# Side-chain swaps in an antibody Fv against an S4 domain protein

The target was an RNA-binding S4 domain-containing protein from an Acholeplasmataceae bacterium, possibly a single domain of it: MKTTINIDTAYIKLGQFLKYARITDDGAAAKRFLAENPVLVDGVPESRRGRKLYPGMEITVADGVYVIGKS

The starting Fv was: VH: QVQLQESGAELMKPGASVKLSCKTSGYNFTLFPMEWLKQRPGHGLEWVGEIRPKDGETKYNEKFKGRATFTADTSSNMAYMQLSSLTTEDSAIYYCARIVASVLKSIIYWGQGTSVTVSS VL: DIVMTQSPSSLSVSAGEKVTLSCKSSQSLVNENRPYLGVAWYQQKPGQAPKLLIYGNSFRFSGVPDRFTGSGSGTDFTLTISSVQAEDLAVYYCQNILSDILTFGAGTKLELK

The two are predicted to dock like this:
């Protein structure tokens, strides 16, 4: 099952997404999380918290699959 | 740092039950399922099953269904496996382990293993 | 259950040699909607828990040396070590990561001559 995360900006950075989805508490935690835990963006490993996520992109992390939506 | 610290070695008799524990730290325990695995010399690795700490949902390998029971305590970040009706074939090292993600079941963190010896 | 078959069961090589370990699945591990599924590979040294080397057929886990390469698709998968070092002596396991039931190969033991 996919969870849609709606944004009202053009994009959200991966580190901001992790905080918004409550996977991490802050930016330092996001950096540490990405160093220690594989995260997939559209099926490809991504470790940079600055990666821009646009509507339609799929993020696989933790117990979920997430899709960026536009509100 | 992610750590999975398992309980100490167990010496058991046939027919008994054992309860193994796995203390987690360094990550949000409720975000990932916990896997349990068995390893015997000459038999490689076997999956015993998994538990989702968030809601207690479990899946068991059919080989162990009815004998293995998983629980999780989110207040203490502890996962448990109880194995009942022990036989000598249950003598093994048991691992708790955490996967990458629920839909990507590659295992990235392993406990140090708990040795269980069942002998008469 | 998806059966994972590894070959050879053991292999003795000299330091610096290139080795290729085989893993075959009883069913195709292709998922067109989730192409990152497939196999994972683990290294286990004596007295230690396994360590993840490769996932998604070919994605190297963080910190794994470049000499380890995963390849293959469908039912045939390989782990290649381009120049074996003494620290690579271990048992190597492949694992199906397509299904909810985790299944492993029996392992390949790598030894030095």
């Amino acid at each position: 099952m996919k969870t849609t995360i709606n944004i009202d900006t053009a994009y959200i950075k991966l580190g901001q997404f992790l905080k918004y989805a409550r996977i991490t508490d802050d930016g330092a935690a996001a950096k540490r999380f990405l160093a220690e835990n594989p995260v997939l963006v559209d099926g490809v490993p991504e470790s940079r918290r600055g990666r821009k996520l646009y509507p339609g992109m799929e993020i696989t992390v933790a117990d979920g699959v997430y899709v960026i939506g536009k509100s | 740092q992610v750590q999975l610290q398992e309980s100490g070695a167990e010496l058991m008799k046939p027919g008994a039950s054992v309860k193994l524990s796995c203390k987690t730290s360094g990550y949000n325990f409720t975000l990932f399922p916990m896997e349990w695995l068995k390893q015997r010399p000459g038999h490689g690795l076997e999956w015993v099953g998994e538990i989702r700490p968030k809601d207690g949902e479990t899946k068991y390998n059919e080989k162990f269904k009815g004998r293995a029971t998983f629980t999780a305590d989110t207040s203490s970040n502890m996962a448990y496996m109880q194995l009942s009706s022990l036989t000598t074939e249950d003598s093994a090292i048991y691992y708790c382990a955490r996967i990458v993600a629920s839909v990507l079941k590659s295992i990235i963190y392993w406990g140090q293993g708990t040795s269980v010896t069942v002998s008469s | 259950d998806i059966v994972m078959t590894q070959s050879p069961s053991s292999l003795s090589v000299s330091a610096g040699e290139k080795v290729t370990l085989s893993c075959k699945s009883s069913q195709s591990l292709v998922n067109e909607n989730r192409p990152y599924l497939g196999v994972a590979w683990y290294q286990q040294k004596p007295g230690q828990a396994p360590k993840l080397l490769i996932y998604g057929n070919s994605f190297r886990f963080s910190g794994v040396p470049d000499r380890f390469t995963g390849s293959g698709s469908g039912t045939d998968f390989t782990l290649t070590i381009s120049s074996v070092q003494a620290e690579d002596l271990a048992v190597y396991y492949c694992q199906n990561i397509l299904s909810d039931i985790l299944t492993f190969g029996a392992g390949t033991k790598l030894e030095l001559k």

Binder residues are labelled VH or VL and numbered sequentially along each chain. The site on the target comprised helical F33, A35 and E36, strand residues T60, V61, G64 and V65, and loop residues R22, I23, N37, P38, L40, G43, P45, A62 and D63.

All structures and outcomes were computed, by modelling each complex and evaluating its interface, and none was measured. Each trial made one swap in the working design, the best up to that point.

## CDR-H3 and the flanking loops

Trial 1 swapped R to N at VH position 98, in CDR-H3. Taken on its own, this was predicted to strongly disfavor binding. The arginine had hydrogen-bonded to target N37, and without it no reliable complex emerged. Asparagine can also form hydrogen bonds, but may have lacked the reach or charge.

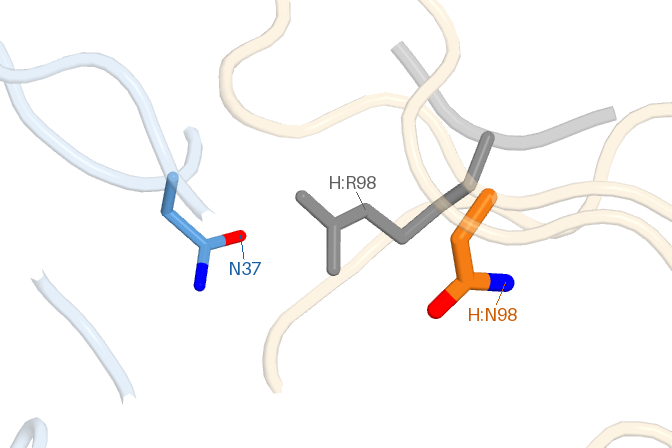
R to N at VH 98 beside target N37, with the old side chain gray, the new one orange and the target blue. Dashes in these pictures mark polar contacts in a single prediction; the description keeps to bonds found in a majority of the models.

In trial 2, the binder bearing Y to V at VH position 109 performed like the working design in the prediction. This CDR-H3 tyrosine had hydrogen-bonded to the backbone of target E36, whereas valine made no lasting contact. The bond seemed dispensable at this stage.

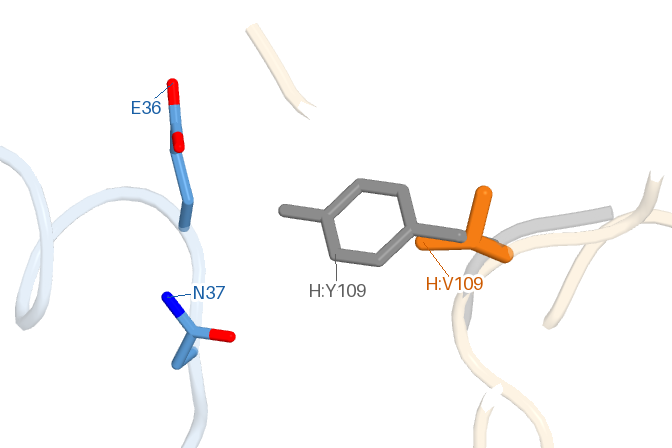
Y to V at VH 109, with target E36 and N37.

Trial 3 compared K to R at VH position 54, in CDR-H2, with the working design: predicted binding was about the same. Lysine had only grazed target D63, while arginine formed a salt bridge with it. Pairing charges means stripping away water, which may have cancelled the gain.

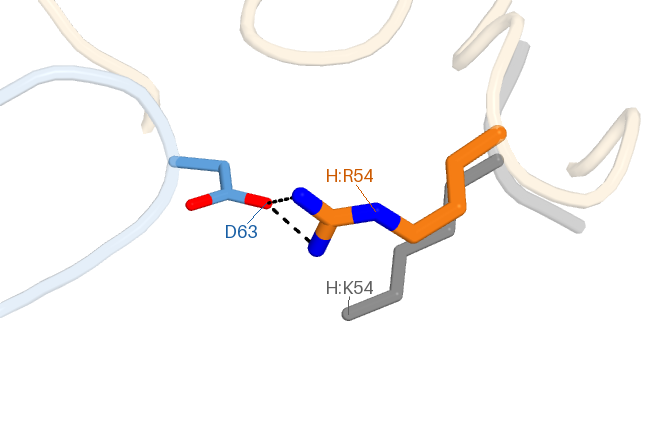
K to R at VH 54, with target D63.

In trial 4, Y to N at VL position 36, in CDR-L1, appeared binding-neutral in the model. The ring had rested against target L40 and G43, and the smaller asparagine kept no stable contact. That packing evidently contributed little.

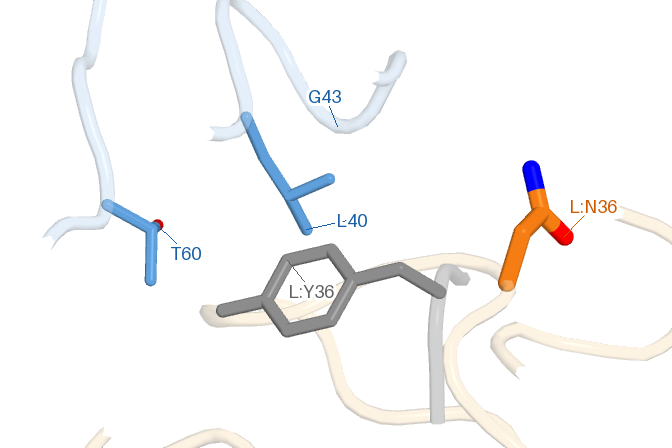
Y to N at VL 36, with target L40, G43 and T60.

Trial 5's binder, bearing A to I at VH position 101, was predicted to fall far below the working design. The CDR-H3 alanine had fitted against target A62, and the variant could not be placed reliably. There was probably room for a methyl group but not a branched side chain.

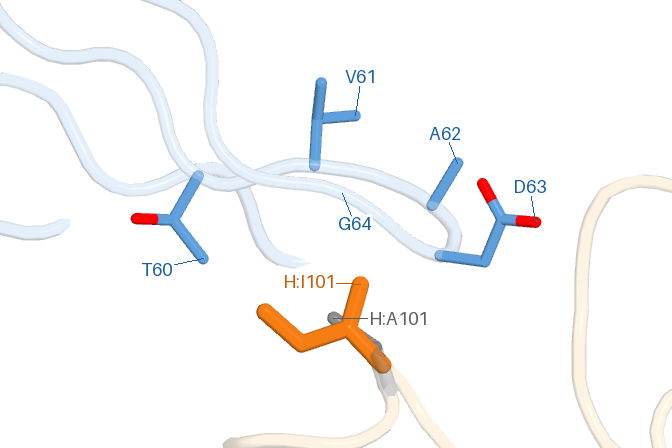
A to I at VH 101, with target T60 through G64.

Trial 6 set L to F at VH position 104, also in CDR-H3, against the working design: the two were expected to bind alike. Both side chains lay against target L40. Elsewhere, VH I108 reached target N37, and VH Y109 traded its bond to the target E36 backbone for a side-chain bond and packing. However, VH V103 lost target V65 and VL Y36 lost target L40, so the changes may have balanced out.

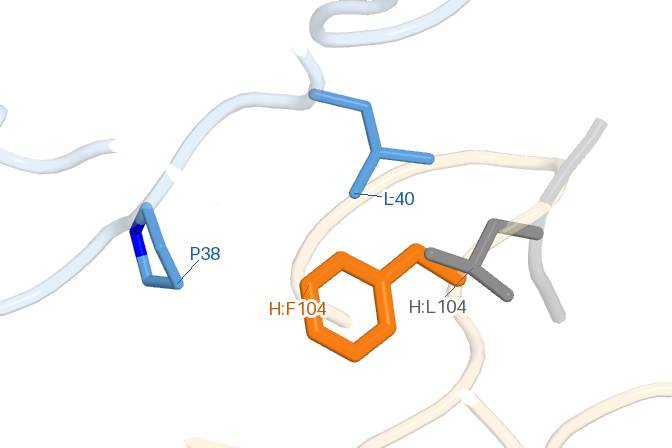
L to F at VH 104, with target P38 and L40.

In trial 7, V to S at VH position 100, in CDR-H3, sharply disfavored predicted binding. Valine had sat against target P38, and serine yielded no dependable complex. A small polar group was probably a poor substitute beside the nonpolar proline ring.

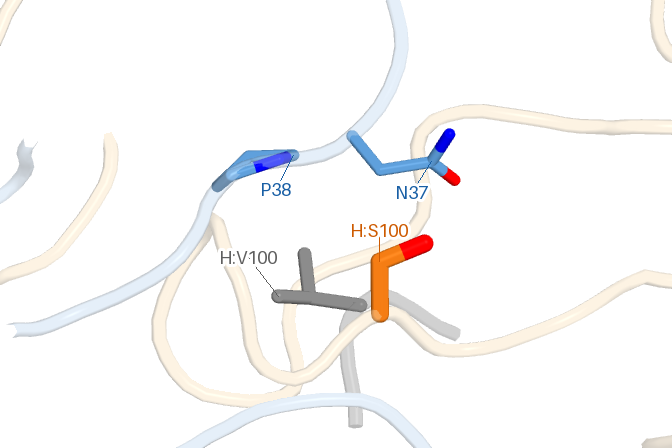
V to S at VH 100, overlaid on the earlier design's pose, with target N37 and P38.

## CDR-H1 and CDR-H3

The binder in trial 8, bearing L to H at VH position 31 in CDR-H1, underperformed the working design in the model. Histidine retained leucine's contact with target I23 and its backbone bond to target D63, and added a hydrogen bond to the target R22 backbone. The extra bond perhaps could not repay putting a polar ring against I23.

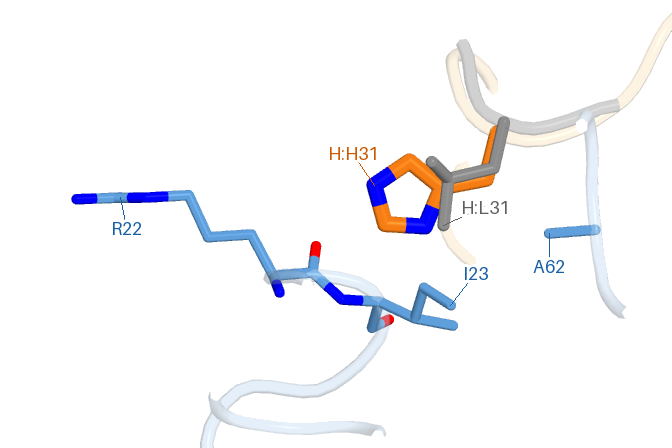
L to H at VH 31, with target R22, I23 and A62.

Trial 9 matched V to L at VH position 100 against the working design: predicted binding was similar. Leucine covered target P38 as valine had. Together with the serine result, this suggested that nonpolar bulk mattered more than exact shape.

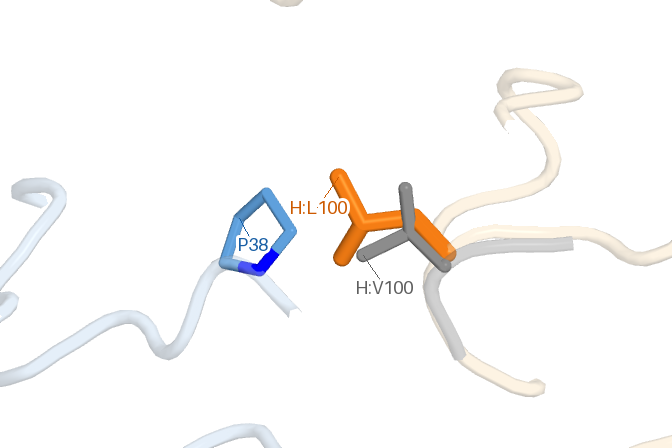
V to L at VH 100, with target P38.

In trial 10, R to V at VH position 98 weighed heavily against predicted binding. Valine's side chain could not replace the hydrogen bond to target N37, and the model found no credible arrangement. None of the swaps so far was kept.

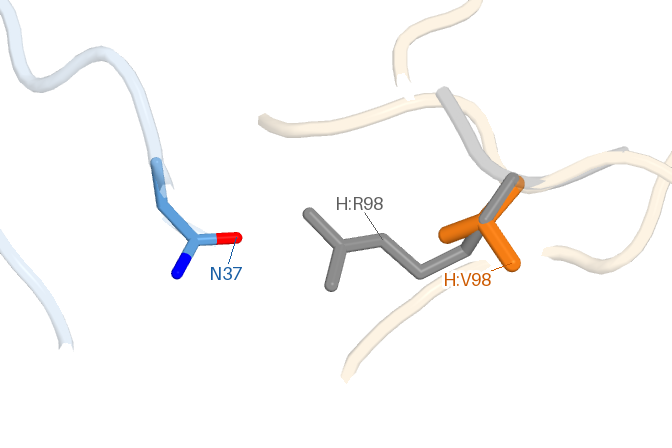
R to V at VH 98, overlaid on the earlier design's pose, with target N37.

Trial 11's binder, bearing S to A at VH position 102 in CDR-H3, was predicted to outperform the working design, and replaced it. Alanine preserved the backbone-to-backbone bond with target A62 and the contact with target D63. VH A101 gained target V61, VH I108 gained target N37, and VH Y109 bonded to the target E36 side chain, while VH V103 lost target V65. Shedding a hydroxyl may have let the loop seat better, though similar shifts had brought no gain in trial 6.

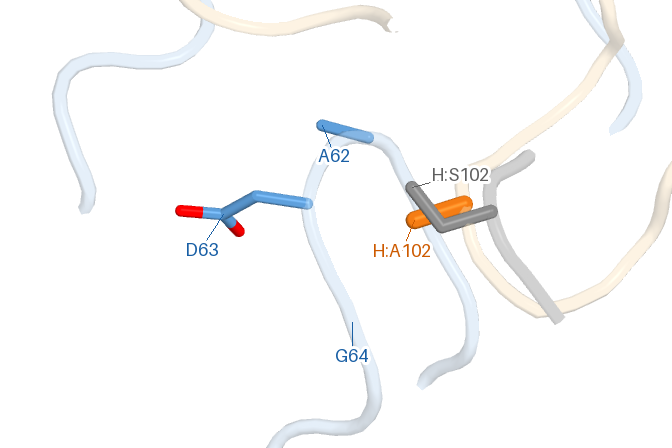
S to A at VH 102, with target A62, D63 and G64.

## CDR-L2 and the heavy-chain loops

Trial 12 compared F to Y at VL position 61, in CDR-L2, with the working design: the variant was predicted to bind tighter, and was carried forward. The ring stayed against target P38 and now also met target E36, hydrogen-bonding to its backbone. The added hydroxyl probably helped because it found a partner without sacrificing aromatic packing.

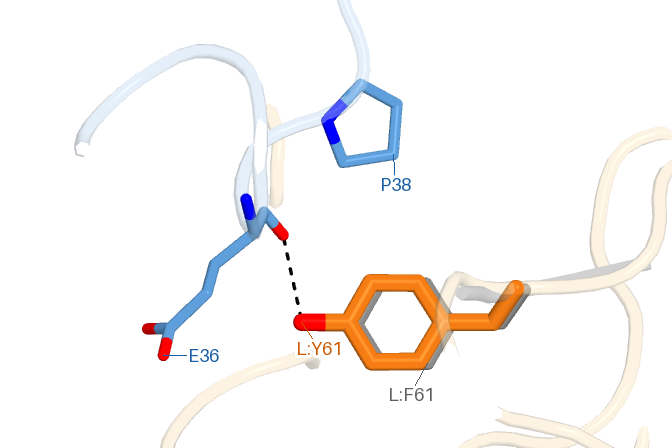
F to Y at VL 61, with target E36 and P38.

In trial 13, the neighbouring swap, S to P at VL position 62, appeared neutral for predicted binding. Serine had hydrogen-bonded to the backbone of target A35, which proline merely brushed. That bond seemed to be worth little, and serine stayed.

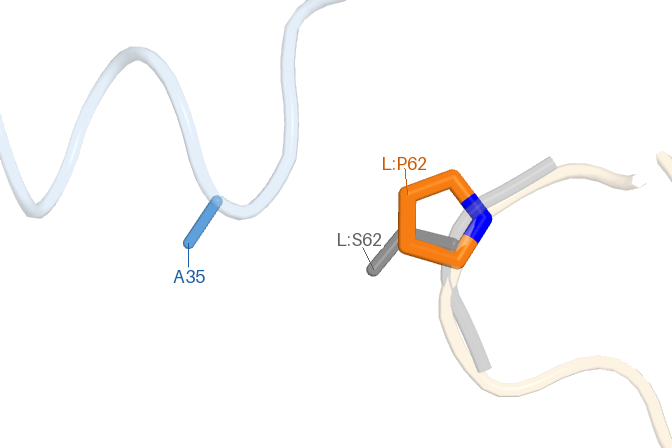
S to P at VL 62, with target A35.

Trial 14 revisited V to L at VH position 100, and this binder was modelled as level with the updated working design. Leucine now made a backbone hydrogen bond to target N37 in place of the P38 contact. VL Y55 and VL Y61 also lost target P38, and VH A101 lost target A62. The contacts did not explain why these losses cost so little. Valine stayed.

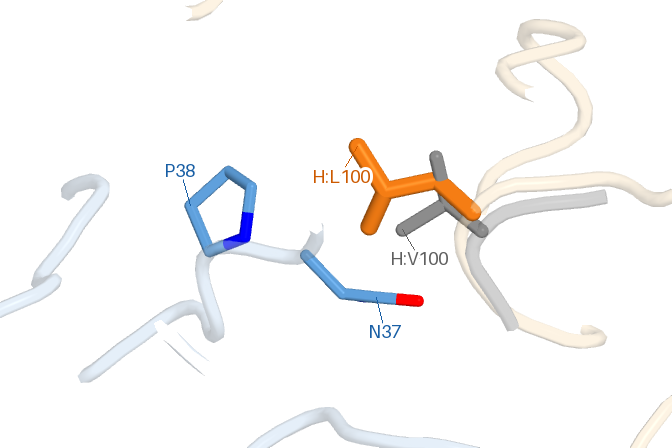
V to L at VH 100, with target N37 and P38.

Trial 15 set L to I at VH position 31 against the working design: expected binding was about equal. Isoleucine kept the target I23 contact and the backbone bond to target D63, and also touched target A62. Unlike histidine, it preserved the aliphatic character this spot seemed to prefer, but it was not adopted.

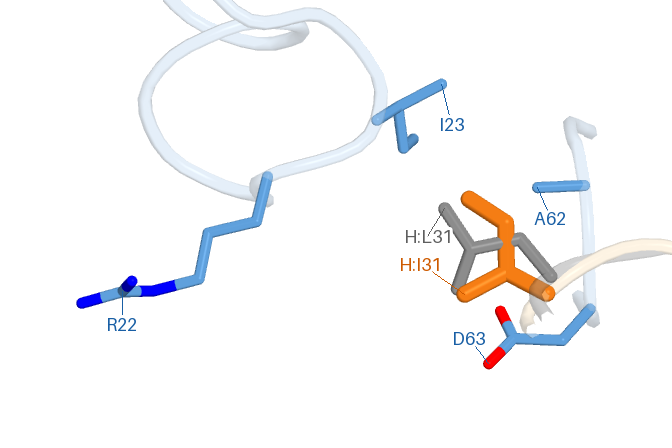
L to I at VH 31, with target R22, I23, A62 and D63.

In trial 16, Y to L at VH position 109 was predicted to strongly disfavor binding, and was dropped. The hydrogen bond to target E36 disappeared, and leucine held no consistent contact. Valine had been tolerated here earlier, so either the tyrosine mattered more once it engaged the E36 side chain, or leucine fitted particularly badly. The trials did not separate these explanations.

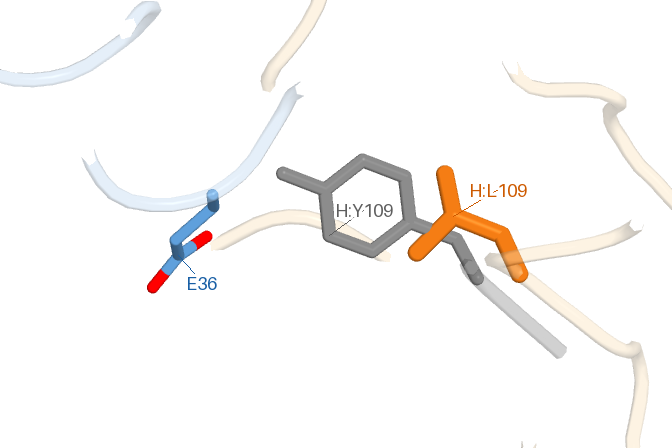
Y to L at VH 109, with target E36.

Trial 17's binder, bearing R to L at VH position 98, greatly underperformed the working design in the prediction. Arginine's bond to target N37 was lost, and again no trustworthy complex formed. Polar and nonpolar replacements had fared alike, suggesting a need for arginine's length and charged tip, so it stayed.

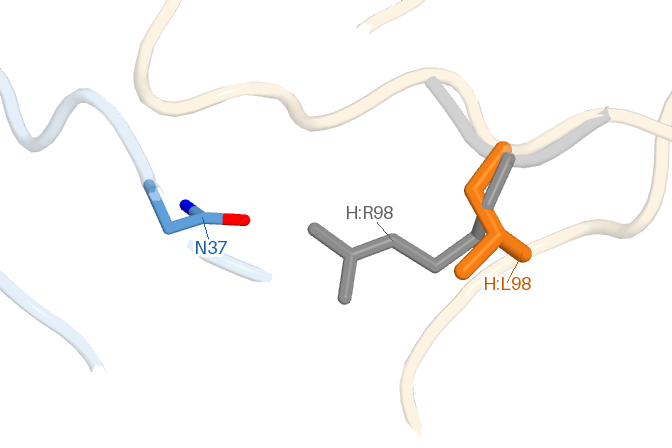
R to L at VH 98, overlaid on the earlier design's pose, with target N37.

Trial 18 compared F to W at VL position 59, in CDR-L2, with the working design: the variant was predicted to bind tighter, and was kept. Both rings lay against target P45. With no new partner to explain the gain, the broader indole may simply have covered the proline better.

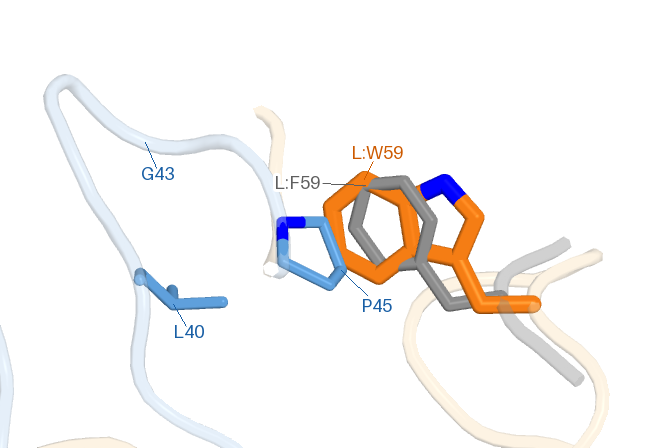
F to W at VL 59, with target L40, G43 and P45.

## The whole interface

The best design combined S to A at VH 102, F to Y at VL 61 and F to W at VL 59. Its interface was confidently modelled, and it was predicted to bind far better than the start.

Its sequence was: VH: QVQLQESGAELMKPGASVKLSCKTSGYNFTLFPMEWLKQRPGHGLEWVGEIRPKDGETKYNEKFKGRATFTADTSSNMAYMQLSSLTTEDSAIYYCARIVAAVLKSIIYWGQGTSVTVSS VL: DIVMTQSPSSLSVSAGEKVTLSCKSSQSLVNENRPYLGVAWYQQKPGQAPKLLIYGNSWRYSGVPDRFTGSGSGTDFTLTISSVQAEDLAVYYCQNILSDILTFGAGTKLELK

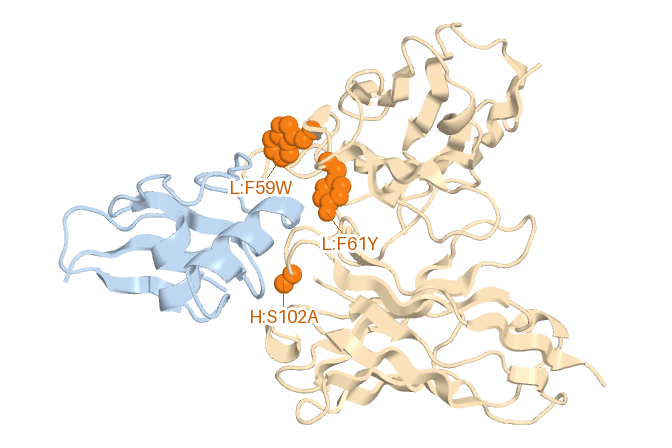
The final complex, with the target pale blue, the binder pale orange and the changed side chains as orange spheres.

The predictions favored an interface centred on CDR-H3: arginine at VH 98 bonding to target N37, valine or leucine at VH 100 near target P38, and alanines at VH 101 and 102 along target V61 to D63. Around this, they favored leucine or isoleucine at VH 31 against target I23, tyrosines at VH 109 and VL 61 bonding to target E36, and tryptophan at VL 59 over target P45. VH 54 and 104 and VL 36 and 62 tolerated the swaps tried.

The changes to avoid, on these predictions, were replacing VH R98, putting a small polar residue at VH 100, adding bulk at VH 101, and using histidine at VH 31 or leucine at VH 109. An extra polar contact did not by itself ensure better predicted binding. The favored swaps were conservative ones that kept a residue's existing contacts and appeared to refine its fit.